Design review of a minibinder against a Kaistia DUF6950 protein

The target is a DUF6950 family protein from Kaistia, or possibly one domain of it. Its site combines a helical face, where charged and nonpolar side chains mix, with neighbouring strands and a short loop.

Target sequence: MALERRPEWRIALHEVIEAHRRVPFAWGQHDCALFAADCVRAMTGLDLATGFRGSYSTAAGATKTLKRAGFKDLVALVGNYFEEIHPIRAGAGDLAAIDTAEGWALGVVAGDQVTFLGPEGLGNLDRLMADKAFRIP

The starting binder has 63 residues: METKKFWYKKYLITVEIDKNGNKFVYIYDSNGNLVDFFITSDDKFEKKMEFNDDILKEFGIEL

Co-folded model of the target and the binder:
Amino acid sequence: MALERRPEWRIALHEVIEAHRRVPFAWGQHDCALFAADCVRAMTGLDLATGFRGSYSTAAGATKTLKRAGFKDLVALVGNYFEEIHPIRAGAGDLAAIDTAEGWALGVVAGDQVTFLGPEGLGNLDRLMADKAFRIP
Amino acid sequence: METKKFWYKKYLITVEIDKNGNKFVYIYDSNGNLVDFFITSDDKFEKKMEFNDDILKEFGIEL
């Protein structure tokens, strides 16, 4: 299966980001992994979160669900589908991962920021803070 | 939230600034259709747009 962006991917990505600007964080419903999955689905049609949505309600539950699916962490899941690239080469629409004390935070590159859905809602970090990145072809 | 609008060539640029200083930048064509967007924390972005015809290329935007 060819995993690549739709022609209208910019507009599709914009709509996902706008929809999440007012959405509160909730594990298993609206979290950083599901936000990133929504972005990828909007751009490509592939849903990285198939089978995960609504299956957990806590951080620990998210970790257990991911490991039961055969992935040690979020970057392993993403790397199963998309090529890891050097963060300096990440552009708009690519995914970025930041290694935090609470685990990997996953977001989408938009401009000079990585946009992610964190515990206090949609947030942005300088894209140079990314520790890993993934090409969304 | 603060909103600024200005013209760049035939495009209308809308800048929405959130409480943390992040700028959600939307680019509309002359028909009012959104053609691209990006997010920046650059506090000099609007001034750079005035003086630099190629600033949008730094965000991967081709107009």

Every structure and every effect of a mutation described here is inferred from computation, with nothing measured. Each step mutates the reference, meaning the best design so far, and is compared with it.

In the starting model, binder residues F24, Y26, L34 and F37 lie against the helical face, while E16 and D36 form salt bridges with target R21 and R10 respectively. Binder I39, T40, S41 and F59 engage the target segment from A110 to Q113.

The first step, F24W, is predicted to strengthen binding and becomes the reference. On the binder's third strand, phenylalanine rests against target R21, and tryptophan reaches I17 as well. The larger ring probably helps by covering more nonpolar surface on the helix.

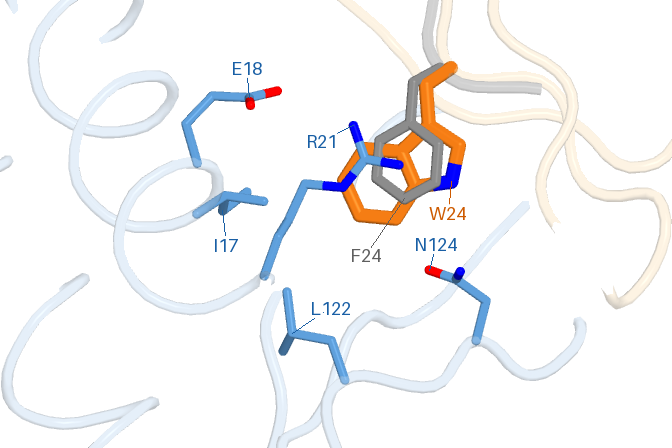
F24W near target I17, R21 and L122, with the old side chain gray, the new one orange and target residues blue. Only one of the repeated predictions is pictured each time, with dashes for its possible hydrogen bonds; the description keeps to bonds found in a majority of the models.

L34N comes out behind in the prediction and is dropped. The leucine sits in a binder loop against target I11 and H14. The variant cannot be placed reliably on the target, so its contacts are unknown, but a polar amide is plausibly a poor cover for this patch.

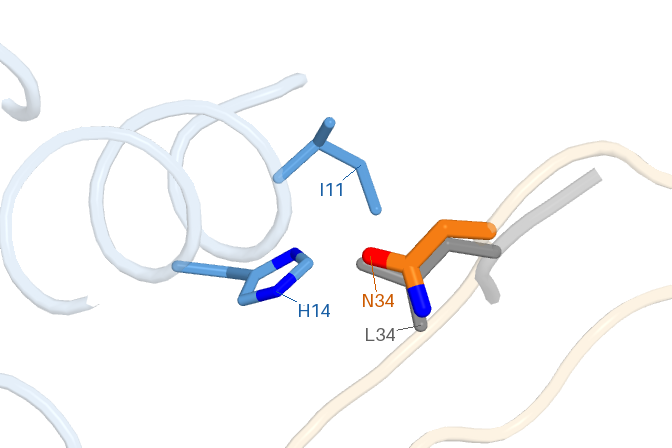
L34N beside target I11 and H14.

W24R/F37S falls far behind, with no dependable model of the complex. It removes both the tryptophan on target I17 and R21 and the fourth-strand phenylalanine on target L13, H14 and I17. Lost aromatic packing is a likely cause, though the cost cannot be divided between the mutations.

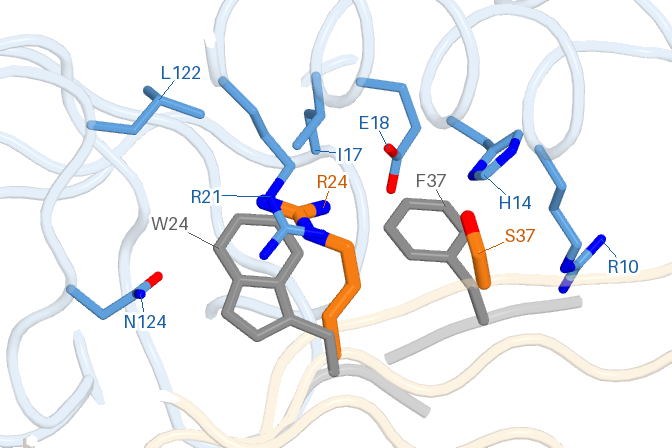
W24R/F37S laid onto the reference pose, near target H14, I17 and R21.

Y26H/L34H/V35L is predicted to weaken binding. On the third strand, Y26 lies against target H14 and E18 and hydrogen bonds to E18 and R21, whereas histidine packs and bonds with H14 alone. Binder H34 keeps target H14 but loses I11, and position 35 stays marginal. Binder W24 gains contact with target L122, apparently too little to compensate.

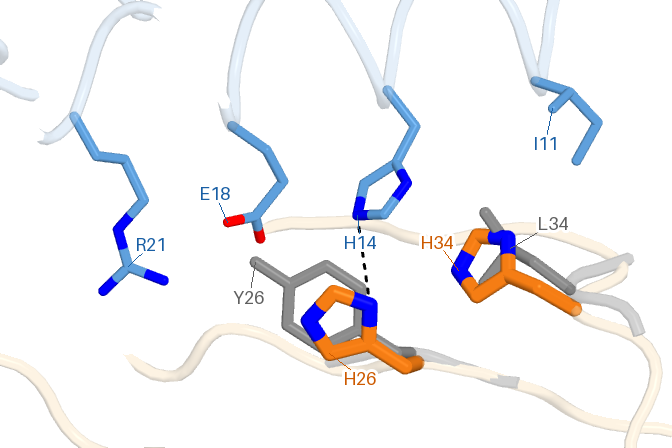
Y26H and L34H with target I11, H14, E18 and R21.

D36K/D42E/F59D also comes out behind, and its placement is uncertain. Lysine replaces the acid paired with target R10, and aspartate replaces a ring on the binder's helix that covers target G111 and D112. Either could bring like charges together. Binder D42 only grazes target D112, making its conservative replacement a less likely cause.

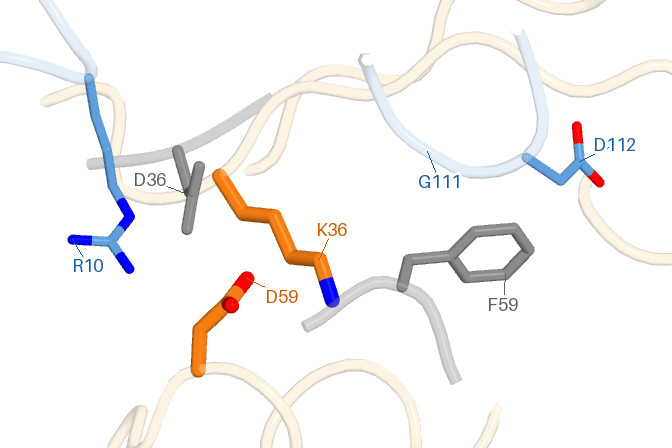
D36K and F59D laid onto the reference pose, with target R10, G111 and D112.

E16D/F38V leaves the prediction about level and is not kept. The shorter acid on the second strand loses the salt bridge to target R21, while either residue at 38 merely brushes target G111. Binder I39 loses its backbone bond to target A110, but binder N22 and W24 gain packing on target N124 and L122. These shifts may cancel.

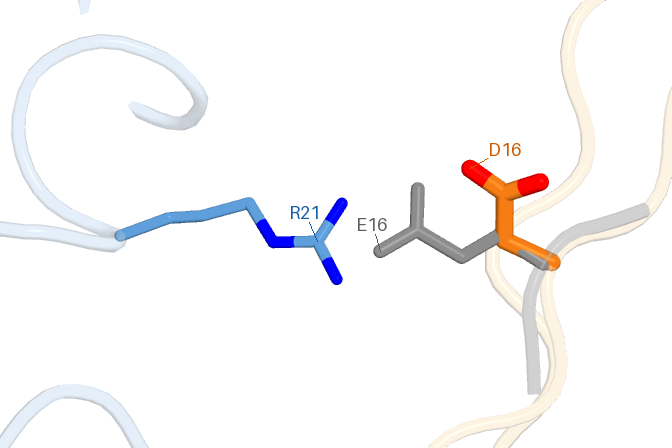
E16D beside target R21.

With E16Y/I39R/S41T, predicted binding is much weaker. In the reference, I39 forms backbone hydrogen bonds with target A110 and D112 and nestles against A110, Q113 and N124. Binder S41 bonds to target D112 and Q113, and E16 pairs with target R21. No reliable pose emerges for the variant. A long, charged arginine may disturb the backbone pairing, but its effect is not isolated.

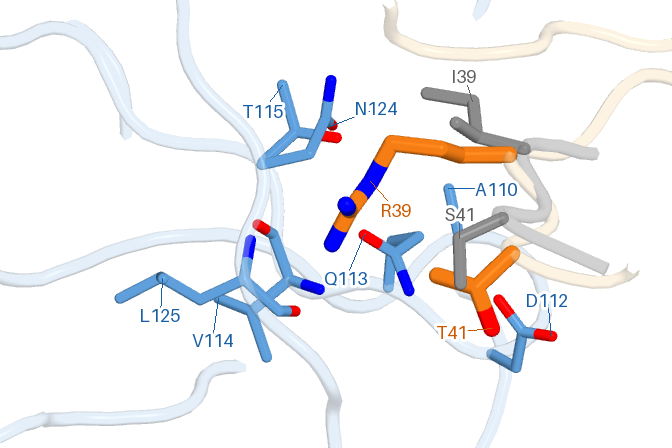
I39R and S41T laid onto the reference pose, near target A110, D112, Q113 and N124.

Y26M/D36M/I39L likewise lands far behind, without a trustworthy pose. The methionines cannot reproduce the tyrosine's hydrogen bonds to target E18 and R21 or the aspartate's salt bridge to R10. Leucine also lacks the beta branching that suits isoleucine to a strand. Any of these could contribute.

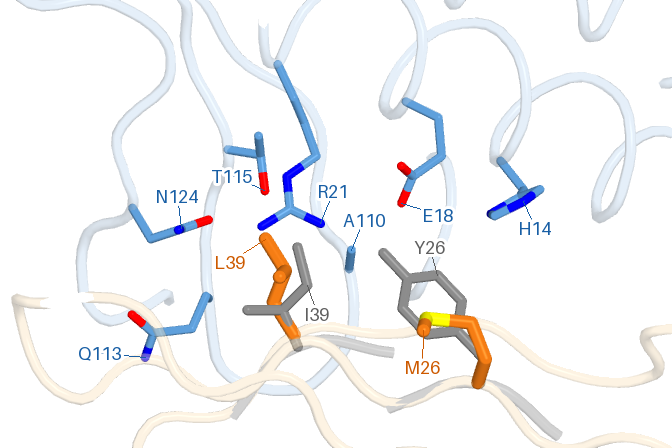
Y26M and I39L laid onto the reference pose, near target E18, R21, A110 and Q113.

N22T/Y26D/L63V comes out far ahead, and all three mutations join W24 in the reference. Binder T22 settles against target N124, which asparagine only skims in the previous reference. D26 gives up the tyrosine's bonds and hydrogen bonds to target H14, despite lying near the negative E18. The terminal V63 makes no lasting contact.

Elsewhere, binder W24 gains target L122 and N124, and E16 gains a salt bridge to target R22, while binder L34 and F59 lose contact with target I11 and D112 respectively. A smaller residue at 26 may let the sheet seat better. However, H26 also bonded to H14 in a variant that fell behind, and no single mutation can be credited here.

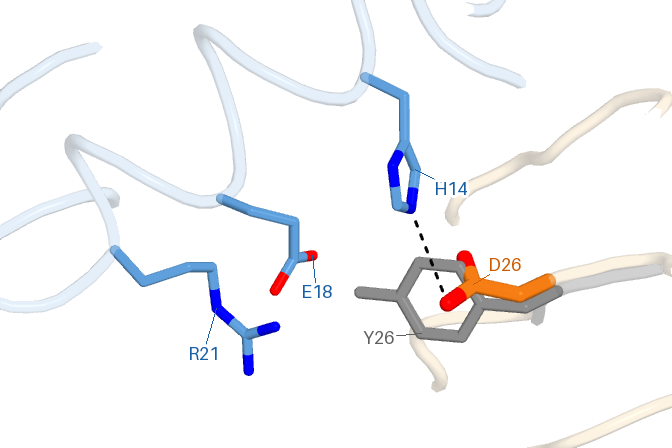
Y26D with target H14, E18 and R21.

D26R is predicted to weaken binding, so aspartate stays. Arginine keeps the hydrogen bond to target H14 and adds a salt bridge to E18, but approaches the positive R21. Binder E16, T22 and W24 lose their respective contacts with target R22, N124 and L122. Its bulk or charge may shift the sheet enough to outweigh the new ion pair.

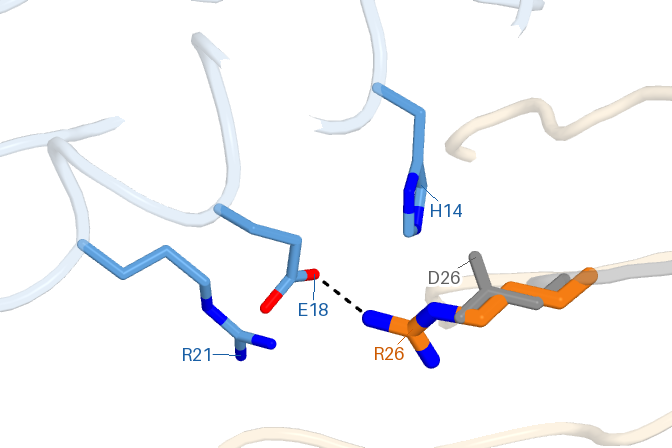
D26R with target H14, E18 and R21.

T40Y trails the reference in the prediction. On the fourth strand, threonine hydrogen bonds to target D112, whereas tyrosine lies against G111 and D112 without that bond. Binder T22 and W24 also lose target N124, and E16 loses target R22. The small hydroxyl side chain seems the better fit beside this loop.

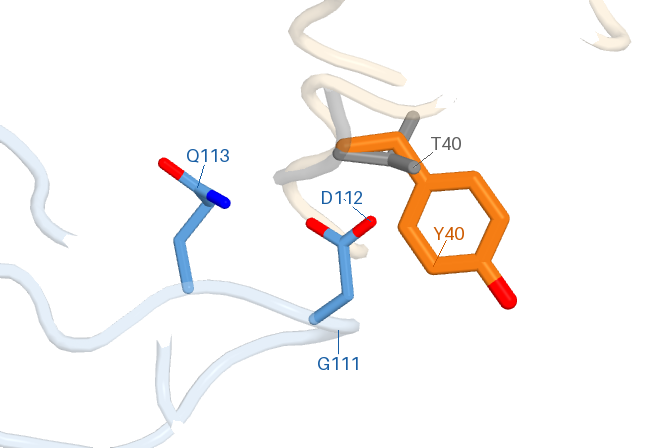
T40Y beside target G111, D112 and Q113.

E58Y makes essentially no difference to the prediction and is not carried forward. Neither side chain at this position on the binder's helix holds a contact with the target, which fits the neutral result.

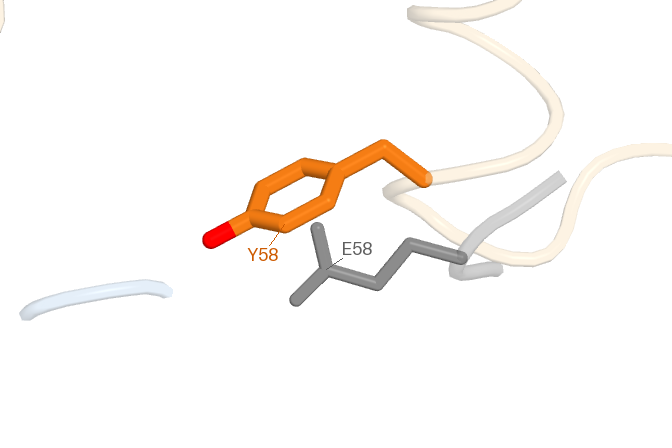
E58Y, with no target residue close enough to draw.

K48E/F51I/I55V comes out ahead and becomes the reference. Binder positions 48 and 51 lie in a loop and 55 in the helix, and none engages the target consistently before or after. Binder F59 regains target D112, while W24 loses target N124. An adjustment of the binder's helix is possible, but the contacts do not establish a cause.

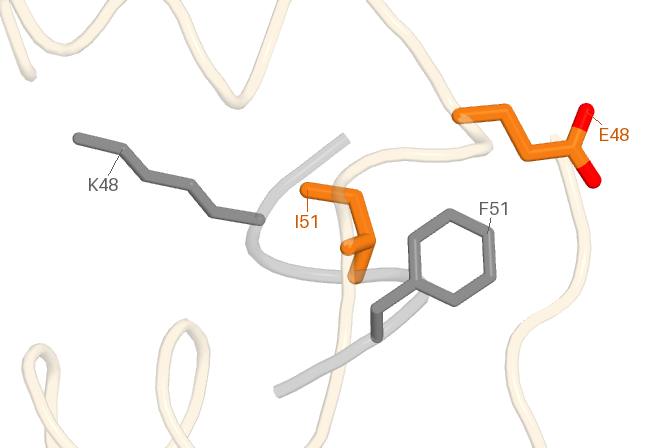
K48E and F51I, with the old binder laid onto the new pose and no target residue in drawing range.

K4L/V15I is predicted to strengthen binding further, and both mutations are kept. They sit on the binder's first and second strands, where neither old nor new residues maintain target contact. The interface offers no explanation for the gain.

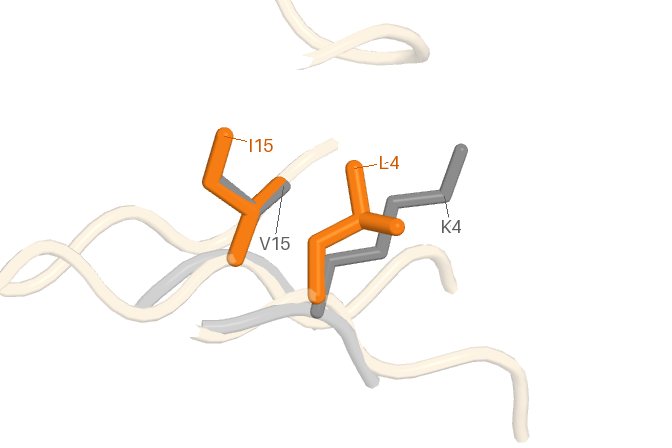
K4L/V15I, with no target residue near enough to show.

F38Q comes out behind. On the fourth strand, glutamine makes fuller contact with target G111 than phenylalanine does, and binder I39 and S41 gain contacts with target I17 and D112. Binder F59, however, loses its packing on target G111 and D112. F38 may therefore matter indirectly, by helping to position F59.

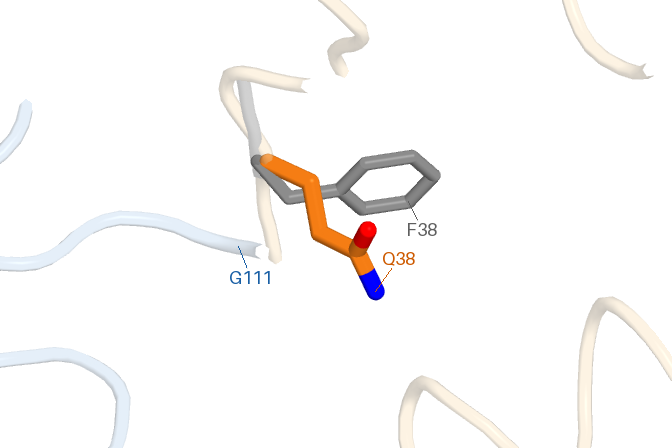
F38Q beside target G111.

F59L weakens predicted binding. Phenylalanine reaches from the binder's helix to target G111 and D112, while leucine has no persistent contact. This single mutation suggests that the ring's reach and flat face matter, beyond simply being hydrophobic.

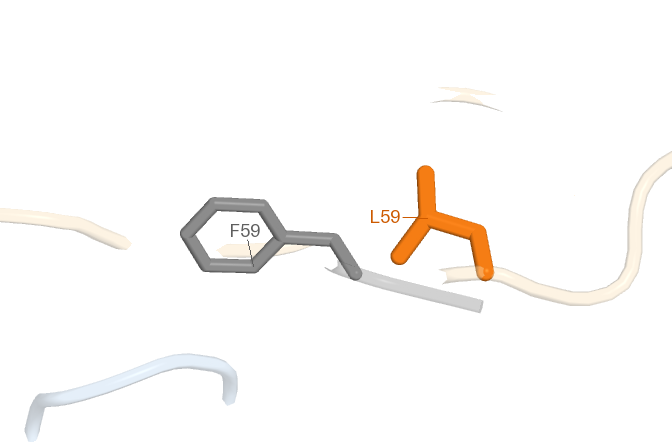
F59L, with the old binder laid onto the new pose and no target residue close enough to draw.

The prediction puts E16D/F37Y/D42Y behind the reference. This time D16 retains the salt bridge to target R21, and position 42 remains peripheral. Y37 adds hydrogen bonds to the backbone of target R10 and H14 but loses packing on L13 and I17, and binder F59 leaves the target loop. The hydroxyl may draw the ring out of its nonpolar seat, although F37Y is not tested alone.

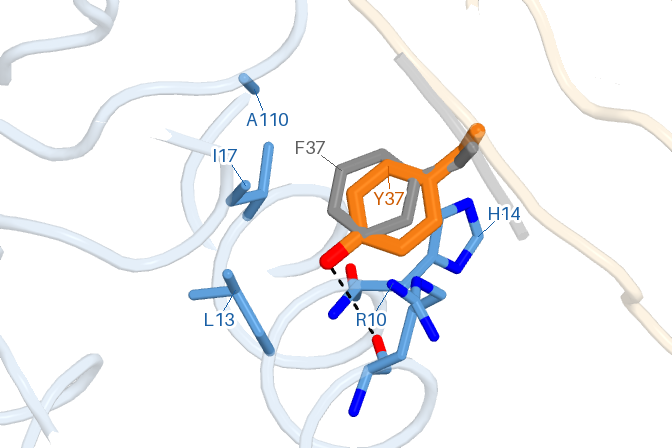
F37Y among target R10, L13, H14 and I17.

E16S/F37I/F38R is predicted to weaken binding greatly. It removes the acid facing target R21, the ring lying on target R10, L13, H14 and I17, and the ring that may support binder F59. With no credible pose for the variant, these losses cannot be weighed separately.

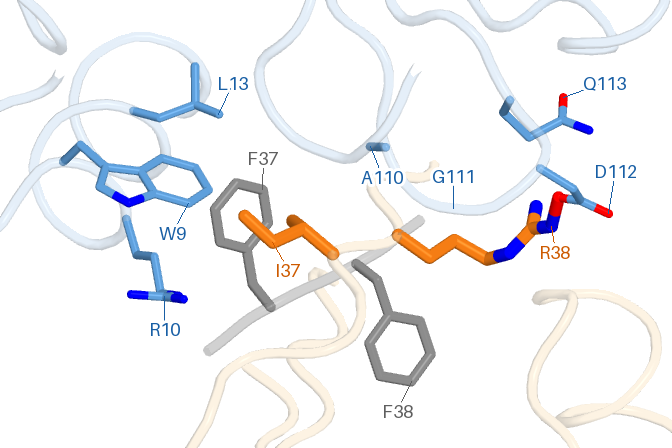
F37I and F38R laid onto the reference pose, near target R10, L13, G111 and D112.

The best design overall is the reference reached with K4L/V15I. It carries K4L/V15I/N22T/F24W/Y26D/K48E/F51I/I55V/L63V, comes out far ahead of the start, and has a confidently predicted interface.

Final sequence: METLKFWYKKYLITIEIDKNGTKWVDIYDSNGNLVDFFITSDDKFEKEMEINDDVLKEFGIEV

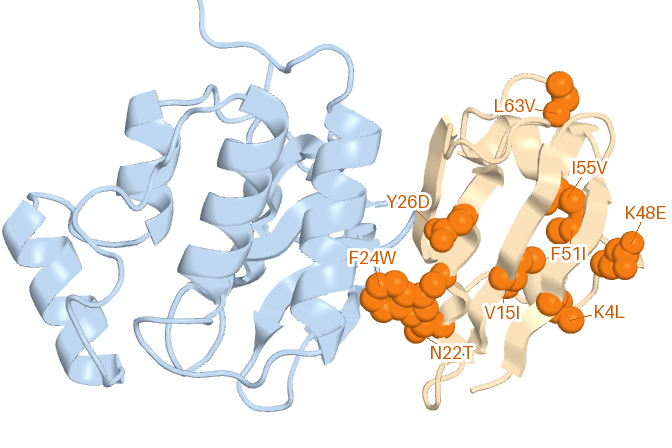
The final complex, with the target pale blue, the binder pale orange and side chains that differ from the start as orange spheres.

Against this target, the predictions favor broad nonpolar cover of the helical face: binder W24 on target I17, R21 and nearby L122, binder F37 on target R10, L13, H14 and I17, and binder L34 on target I11 and H14. Acids at binder positions 16 and 36 pair with target R21 and R10. Aspartate is preferred to arginine at 26, facing target H14, and is favored in combination with threonine at 22, against target N124.

At the target's A110 to Q113 segment, the favored arrangement uses backbone hydrogen bonds from binder I39 and S41, a small hydrogen-bonding side chain at 40, and phenylalanine at 59, with F38 retained. Positions away from the interface can also improve the prediction. The changes to avoid are polar replacements at 34 and 38, a bulky ring at 40, and loss of the ring at 59. Replacing D36, F37 or I39 also looks unfavorable, though that evidence comes only from combined mutations.